# Minibinder substitutions against a TIGR00725 family protein

The target is a TIGR00725 family protein from an Actinomycetes bacterium, possibly a single domain of it.

Target sequence: MNTPPYVAVIGASNATEWELASAERVGQLLAEAGYVLVCGGLGGVMDAAARGSAAGGGISIGILPDNERDSASRHLTVAIATGFGEARNVIVARSADAVIAVGGDAVTQLRRLLPQMS

Its site combines a largely hydrophobic strand with neighbouring helices and loops. An 81-residue minibinder pairs its second strand with that strand and rests its second helix alongside.

Starting binder: MKLKKKAKKFKKLVKKVRKKYGKKSVKVIDEESGEPVDDTENFIPDNFTDEQLEKLLDIIEEFPKGDITLYLKARRVKKKQ

Folding the sequences together gives this model.
């Protein structure tokens, strides 16, 4: 496969300052390394990662829960409205070649998604 | 032979990161089964070049232990080449 790797970033919508800073730095580093960012496209860690990606000149894809793109992070390169609600997180995880979980809540959430990543 | 060499390098890189930052810092997922892999012998991360993988692992090194966790999908290579 000749496309760049996709790396998903997941974490809390209601994130701490440290989680936001970490997510932004991760997004920037991923962009500078040449990866495509994938996320849920909303606020908190998702918005911070997209902001970092944009700052690093990267491509970011948001997989949104709603039928419309109204709540999408403004930093995304691409926003996809799915209408699947929280179930769209399976798409985020499955589309990625690697996943970076920011914060302990993200790790717990991802453990519930692991059977769906195959 | 090329796949065996890549799998050996991958195993060494994962072991190095886990030794320095703990097993929780990098988790490897068998992309066929979706199950976590503890022993990464004979696994390769197909969608990453060696340089890309090293850069990704370097990103993990920038963060304090426990702040982020990397889940890395990898494919099992067959023993017989």
């Amino acid at each position: 496969m000749n496309t760049p790797p996709y790396v998903a970033v997941i974490g809390a919508s209601n994130a701490t300052e440290w989680e936001l800073a970490s997510a932004e730095r991760v997004g920037q580093l991923l962009a500078e390394a040449g990866y495509v960012l994938v996320c849920g496209g909303l606020g908190g860690v998702m918005d911070a990662a997209a902001r970092g990606s944009a700052a690093g000149g990267g491509i970011s894809i948001g997989i949104l829960p709603d039928n419309e793109r109204d709540s999408a992070s403004r930093h995304l390169t691409v926003a996809i409205a799915t209408g699947f609600g929280e179930a769209r997180n399976v798409i985020v995880a499955r589309s990625a070649d690697a996943v970076i979980a920011v914060g302990g809540d993200a790790v717990t959430q991802l453990r519930r998604l692991l059977p769906q990543m195959s | 032979m090329k796949l065996k060499k890549k799998a050996k390098k991958f195993k060494k890189l994962v072991k190095k990161v886990r030794k320095k930052y703990g097993k929780k810092s990098v988790k490897v997922i068998d992309e066929e089964s979706g199950e976590p892999v503890d022993d990464t012998e004979n696994f390769i991360p197909d969608n990453f070049t060696d340089e890309q993988l090293e850069k990704l692992l370097d990103i993990i090194e920038e963060f304090p232990k426990g702040d982020i966790t990397l889940y890395l999908k990898a494919r099992r290579v067959k023993k017989k080449q």

All structures and binding effects here are computed, not measured. Substituted positions always belong to the binder, and each mutant is compared with the parent sequence, the best design up to that point.

## Mutant 1

Status of I to V at position 59 and L to M at 72: predicted affinity is about that of the parent sequence, which stays. The shorter valine in helix 2 keeps target L29 but loses L30, apparently at little cost. Methionine, like leucine, only grazes target D97 and A98.

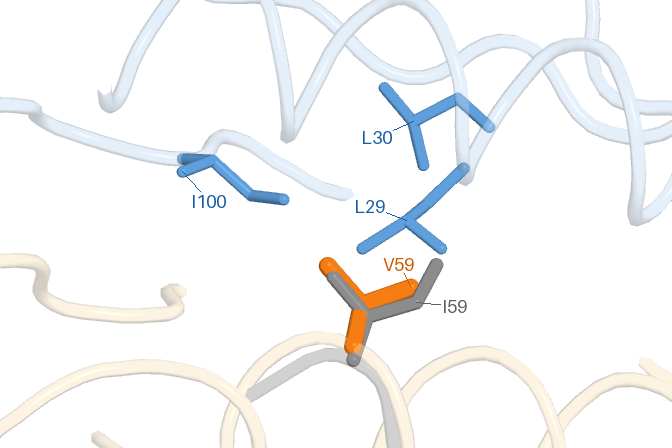
I to V at position 59, with the old side chain gray, the new one orange, and target L29, L30 and I100 blue. Here and below, any dashes link polar atoms that lie close in one sampled model; only those that persist from model to model count as bonds in the text.

## Mutant 2

The binder bearing K to G at position 55, L to R at 56, E to P at 62 and K to R at 73 is predicted to stick far worse than the parent sequence. The original residues touch target A33, Y35, R25 and D97, respectively, but the mutant cannot be placed reliably. Glycine and proline may destabilize helix 2.

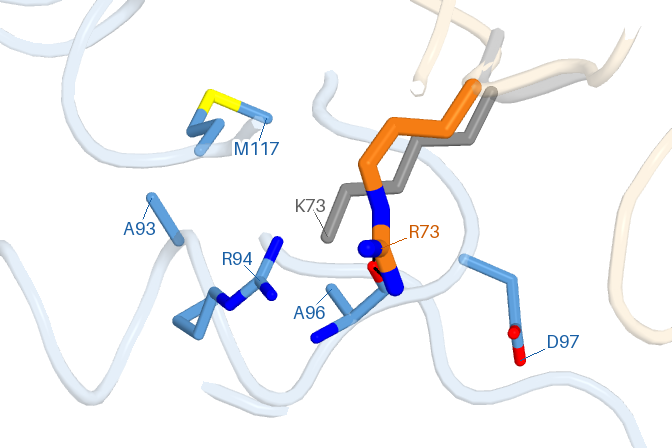
K to R at position 73, near target A93, R94, A96 and D97.

## Mutant 3

With P to L at position 36, I to V at 44, Y to F at 71 and K to A at 73, modelled binding drops. Positions 36 and 44 make little or no contact. In strand 2, phenylalanine trades target L114 for V99 and V107, while alanine loses lysine's hydrogen bonds to the backbone of target A93, R94 and A96. No single cause is isolated.

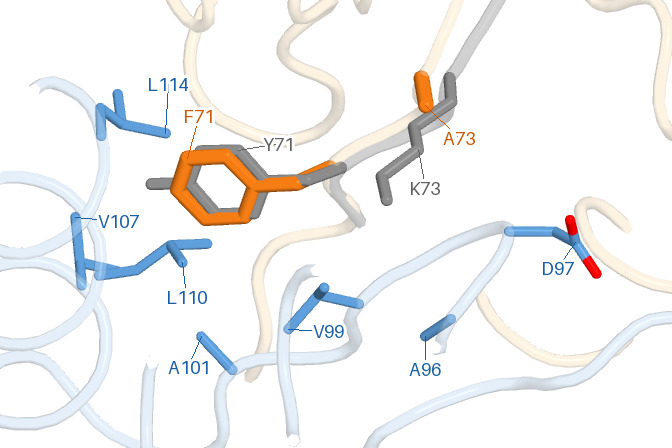
Y to F at position 71 and K to A at 73, near target D97, V99 and L110.

## Mutant 4

Changing D to Y at position 67 and L to H at 72 is predicted to be roughly neutral. Tyrosine keeps the backbone hydrogen bond with target G103 and adds packing against W18, and histidine meets target A98. Binder F48 loses that A98 contact, perhaps offsetting the gains. Neither substitution is kept.

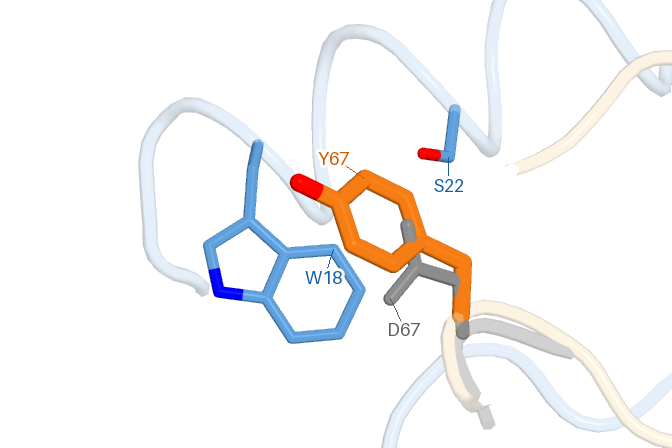
D to Y at position 67, beside target W18 and S22.

## Mutant 5

Status of F to N at position 63 and K to Y at 73: predicted affinity is diminished. Phenylalanine covers target S22, R25, V26 and L29, whereas the small, polar asparagine only hydrogen-bonds to S22. Tyrosine retains several of lysine's contacts, so the lost hydrophobic cover is a plausible cause.

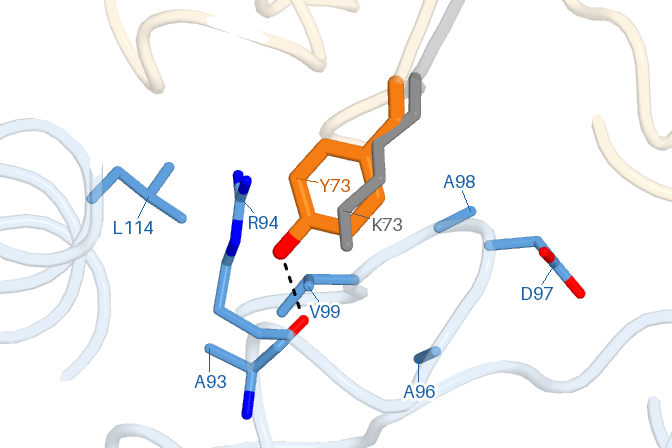
K to Y at position 73, near target A93, A96, D97 and V99.

## Mutant 6

The binder bearing Q to I at position 52, I to Y at 68, Y to W at 71 and K to L at 73 is expected to stick far worse. Position 52 keeps its contacts, tyrosine trades target I100 for S22, and leucine merely brushes the target around D97. Tryptophan adds target V99, V107 and R111, so broader packing alone does not ensure a better prediction.

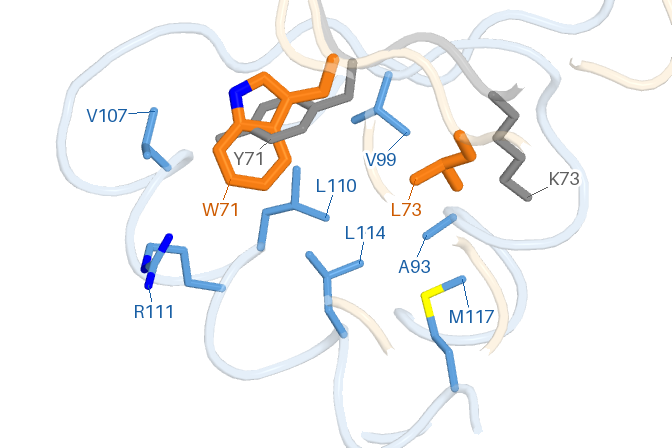
Y to W at position 71 and K to L at 73, near target V99, V107, L110 and M117.

## Mutant 7

With E to I at position 32, K to G at 55, F to K at 63 and Y to F at 71, computed binding drops. Position 32 stays peripheral, glycine loses target A33, and phenylalanine keeps target L110 but not L114. Lysine at 63 makes no lasting contact, probably because its charge suits neither the hydrophobic patch nor target R25.

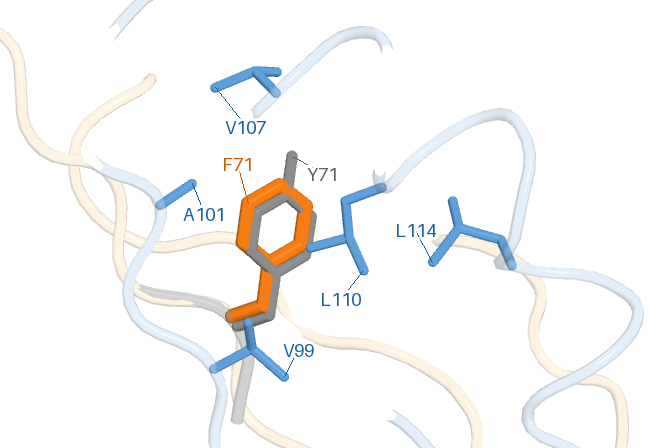
Y to F at position 71, near target V99, A101, L110 and L114.

## Mutant 8

Changing F to Y at position 48 and I to V at 59 hurts predicted binding. Tyrosine gains a hydrogen bond to the backbone of target D97 but loses packing against Y35 and A98. Since valine is tolerated in mutant 1, the added hydroxyl in this loop is the likelier problem.

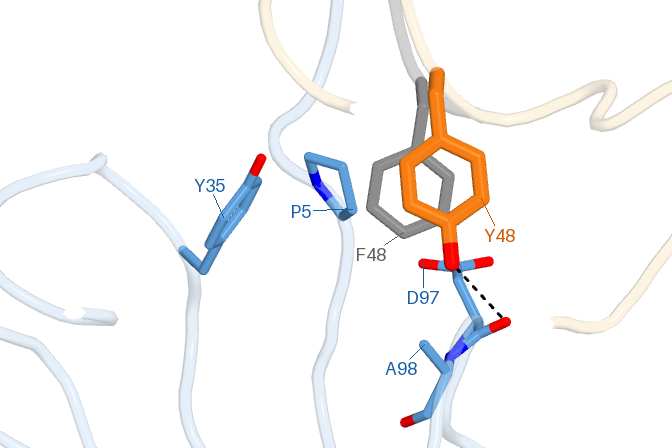
F to Y at position 48, among target P5, Y35, D97 and A98.

## Mutant 9

Status of S to T at position 33 and K to I at 73: predicted affinity is roughly retained, and the parent sequence stays. Threonine hardly reaches the target. Isoleucine loses lysine's side-chain hydrogen bonds but keeps backbone pairing and packing with target D97. New salt bridges, from binder K27 and E35 to target D105 and R111 respectively, may compensate.

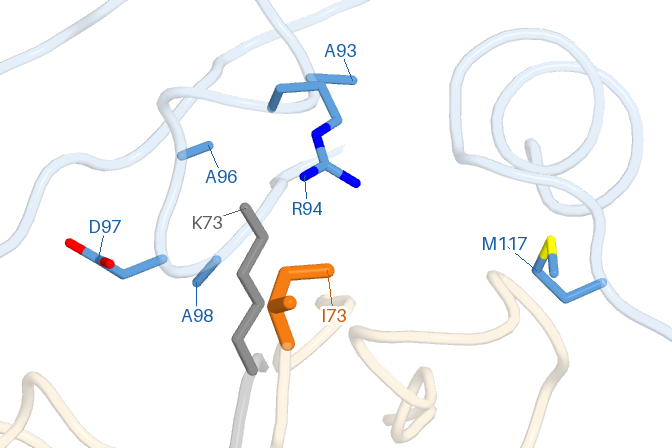
K to I at position 73, near target A93, R94, A96 and D97.

## Mutant 10

The binder bearing G to A at position 34, F to Y at 63, L to Y at 70 and K to E at 73 is predicted to stick far worse. Alanine makes no stable contact. Tyrosine at 63 loses target V26 and L29, while tyrosine at 70 gains target I100. Glutamate loses lysine's hydrogen bonds, plausibly repelled by target D97 and nearby backbone carbonyls.

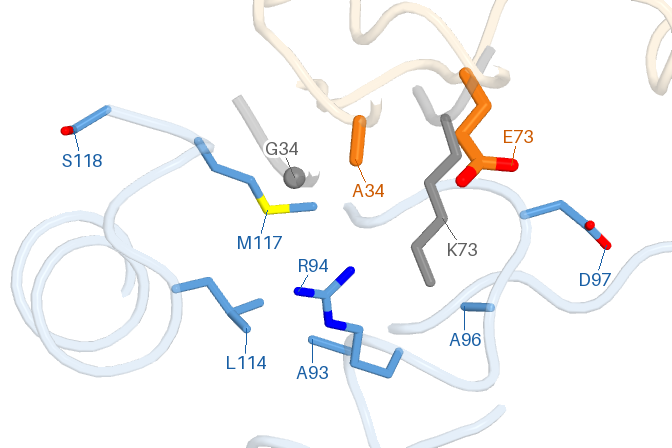
K to E at position 73 and G to A at 34, near target A96, D97, L114 and S118.

## Mutant 11

With S to T at position 33, G to S at 34, K to R at 55 and L to V at 72, modelled binding rises, and this becomes the parent sequence. Where glycine only skims the surface, serine packs against target Q116 and forms a backbone hydrogen bond with M117. Binder I29 and P36 also gain target M117. Arginine keeps target A33, and positions 33 and 72 remain marginal, so the gain may come from the loop settling against the target's C-terminal end.

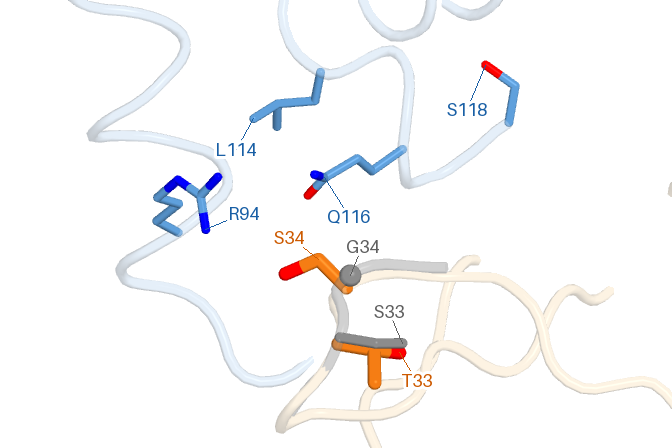
G to S at position 34 and S to T at 33, near target L114, Q116 and S118.

## Mutant 12

Changing I to V at position 68, Y to F at 71, K to I at 73 and K to E at 79 is about neutral for predicted binding, and none is kept. Valine shifts from target I100 to V102, phenylalanine trades target M117 for A106 and V107, and isoleucine again holds target D97. Position 79 stays off the interface. Strand 2 seems to tolerate these hydrophobic replacements.

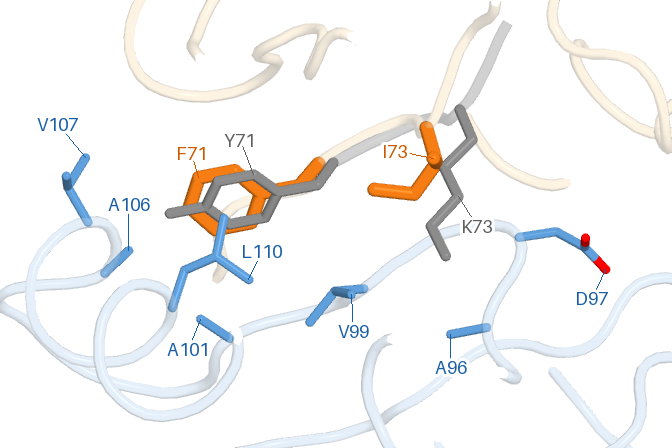
Y to F at position 71 and K to I at 73, near target D97, V99, A106 and V107.

## Mutant 13

Status of L to E at position 56 and Y to L at 71: predicted affinity is greatly diminished. Glutamate still touches target Y35, but puts a charge in a formerly hydrophobic contact. Leucine keeps backbone pairing but loses the ring's packing against target V99 and M117. Either could be costly.

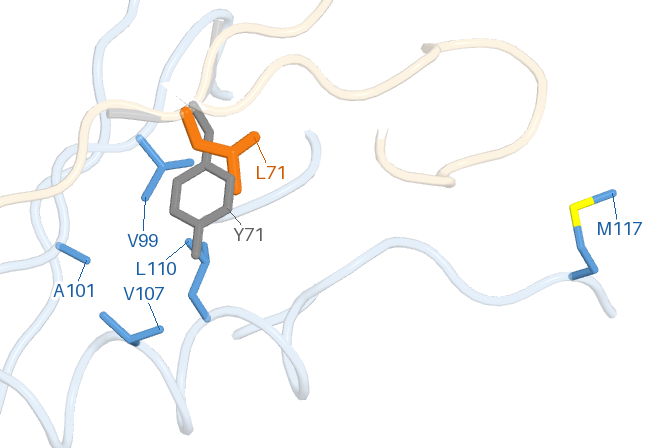
Y to L at position 71, near target V99, L110 and M117.

## Mutant 14

The binder bearing R to E at position 55, I to V at 59, E to Y at 62 and K to E at 73 is expected to stick far worse. Position 55 keeps target A33, and valine loses target L30. Tyrosine replaces the salt bridge to target R25 with a hydrogen bond and packing. Glutamate at 73 scarcely reaches target D97, again suggesting repulsion.

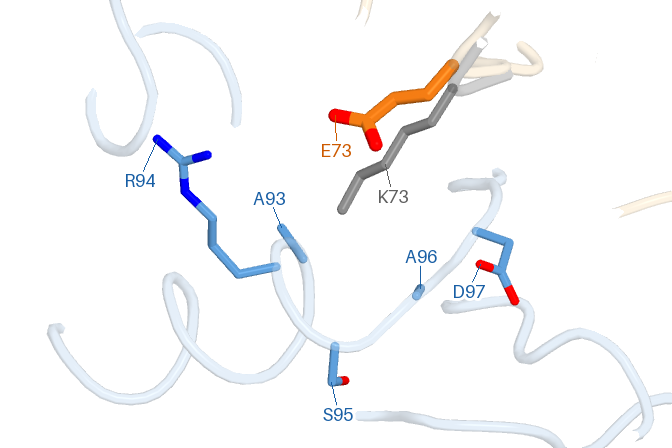
K to E at position 73, beside target A93 through D97.

## Mutant 15

With P to L at position 36 and N to A at 47, computed binding rises, and both loop substitutions join the parent sequence. Leucine packs against target L114 in place of proline's M117 and S118, and binder I29 returns to target L114. Alanine still touches target D97 without asparagine's hydrogen bond. Hydrophobic cover of target L114 may explain the gain, though neither substitution is tested alone.

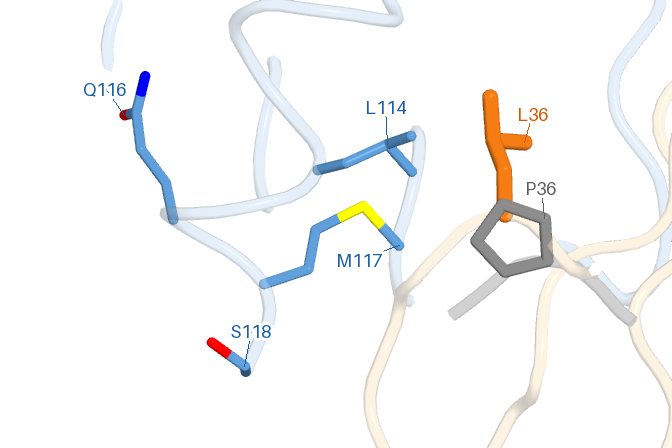
P to L at position 36, near target L114, M117 and S118.

## Mutant 16

Changing F to Y at position 48 and L to V at 56 severely hurts predicted binding. Tyrosine again loses target Y35 and A98, while the shorter valine still reaches Y35. The repeat suggests that this pocket disfavors a hydroxyl, although valine may add to the loss.

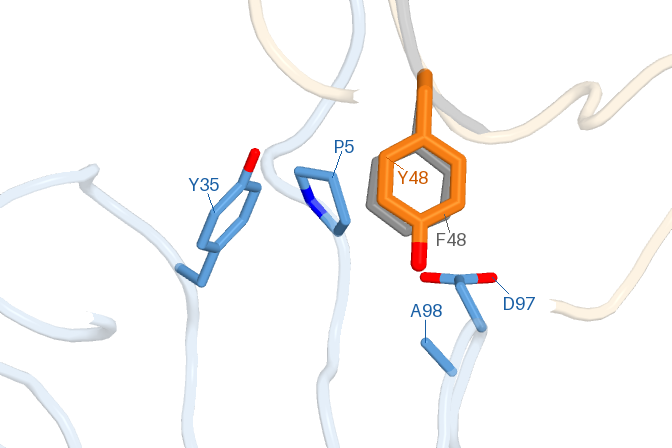
F to Y at position 48, among target P5, Y35, D97 and A98.

## Mutant 17

Status of L to M at position 56, E to D at 62, I to W at 68 and Y to V at 71: predicted affinity is diminished. Methionine keeps target Y35, but the shorter aspartate loses the salt bridge to target R25. Tryptophan gives up target V26 and I100, and valine loses packing against target V99. Any of these losses could contribute.

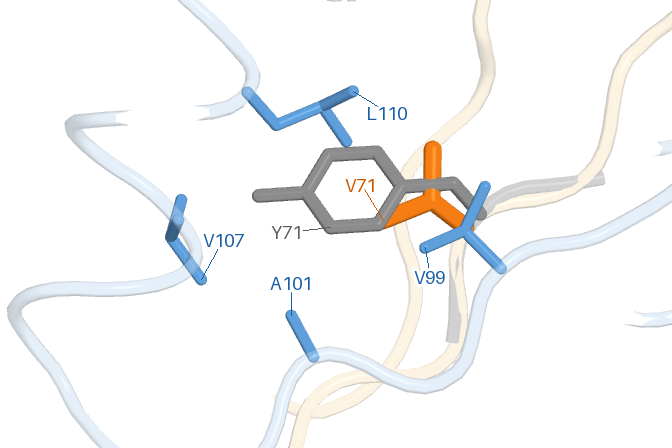
Y to V at position 71, near target V99, A101, V107 and L110.

## Mutant 18

The binder bearing T to N at position 33, F to D at 48, F to L at 63 and V to H at 72 is predicted to stick far worse. Asparagine sits clear of the target, and histidine gains target A98. Aspartate abandons the pocket at target P5 and Y35, while leucine keeps target R25 and V26 but loses S22 and L29. Removing both rings probably dominates.

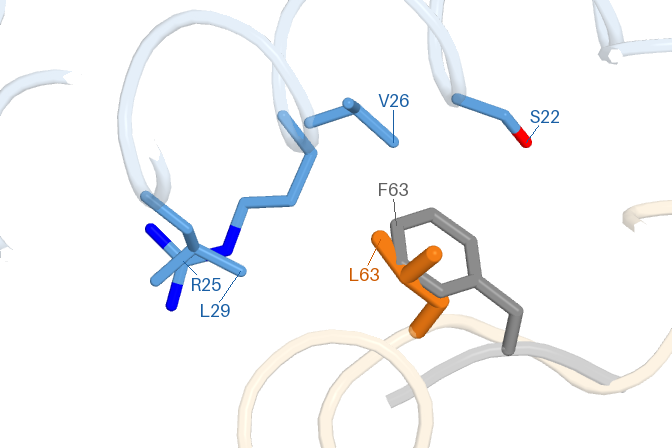
F to L at position 63, near target S22, R25, V26 and L29.

## Mutant 19

With I to M at position 29 and F to V at 63, modelled binding drops. In strand 1, methionine trades target L114 for V99. Valine touches only target S22 and seems too small to cover R25, V26 and L29 as the ring does.

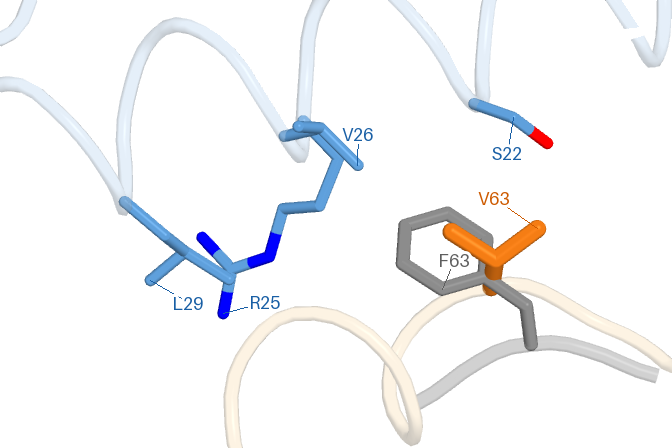
F to V at position 63, near target S22, R25, V26 and L29.

## Final design

The best design is mutant 15, predicted to bind far better than the start. It carries S to T at position 33, G to S at 34, P to L at 36, N to A at 47, K to R at 55 and L to V at 72.

Final binder: MKLKKKAKKFKKLVKKVRKKYGKKSVKVIDEETSELVDDTENFIPDAFTDEQLERLLDIIEEFPKGDITLYVKARRVKKKQ

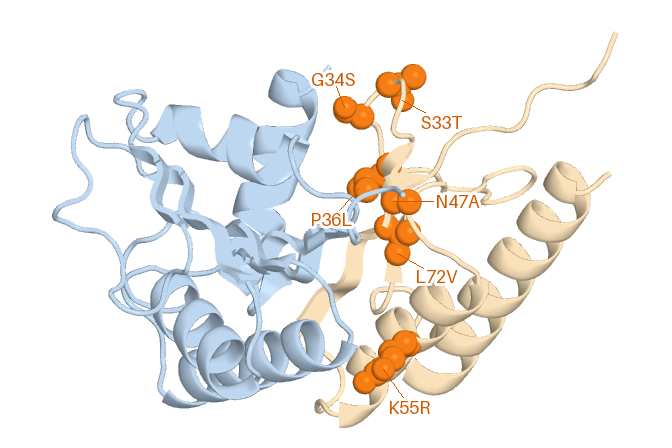
The final complex, with the target pale blue, the binder pale orange, and side chains that differ from the start as orange spheres.

## What this target wants from a binder

The predictions favor backbone pairing from binder positions 67, 69, 71 and 73 to target G103, A101, V99 and D97, flanked by two phenylalanines. Binder F48 fills the pocket at target P5 and Y35, and binder F63 covers target S22, R25, V26 and L29. Along strand 2, they favor a branched aliphatic residue at 68, tyrosine or phenylalanine at 71, and lysine at 73, where isoleucine is tolerated.

In helix 2, they favor leucine at 56 against target Y35, isoleucine or valine at 59 against target L29, and glutamate at 62 opposite target R25. The predicted gains accompany loop contacts with target L114 through S118, made in the final binder by serine at 34 and leucine at 36.

Because substitutions come in groups, these individual preferences are inferences. The predictions argue against replacing either phenylalanine, even with tyrosine, and against charge at 56, large aromatics at 68, aliphatic residues at 71 and glutamate at 73.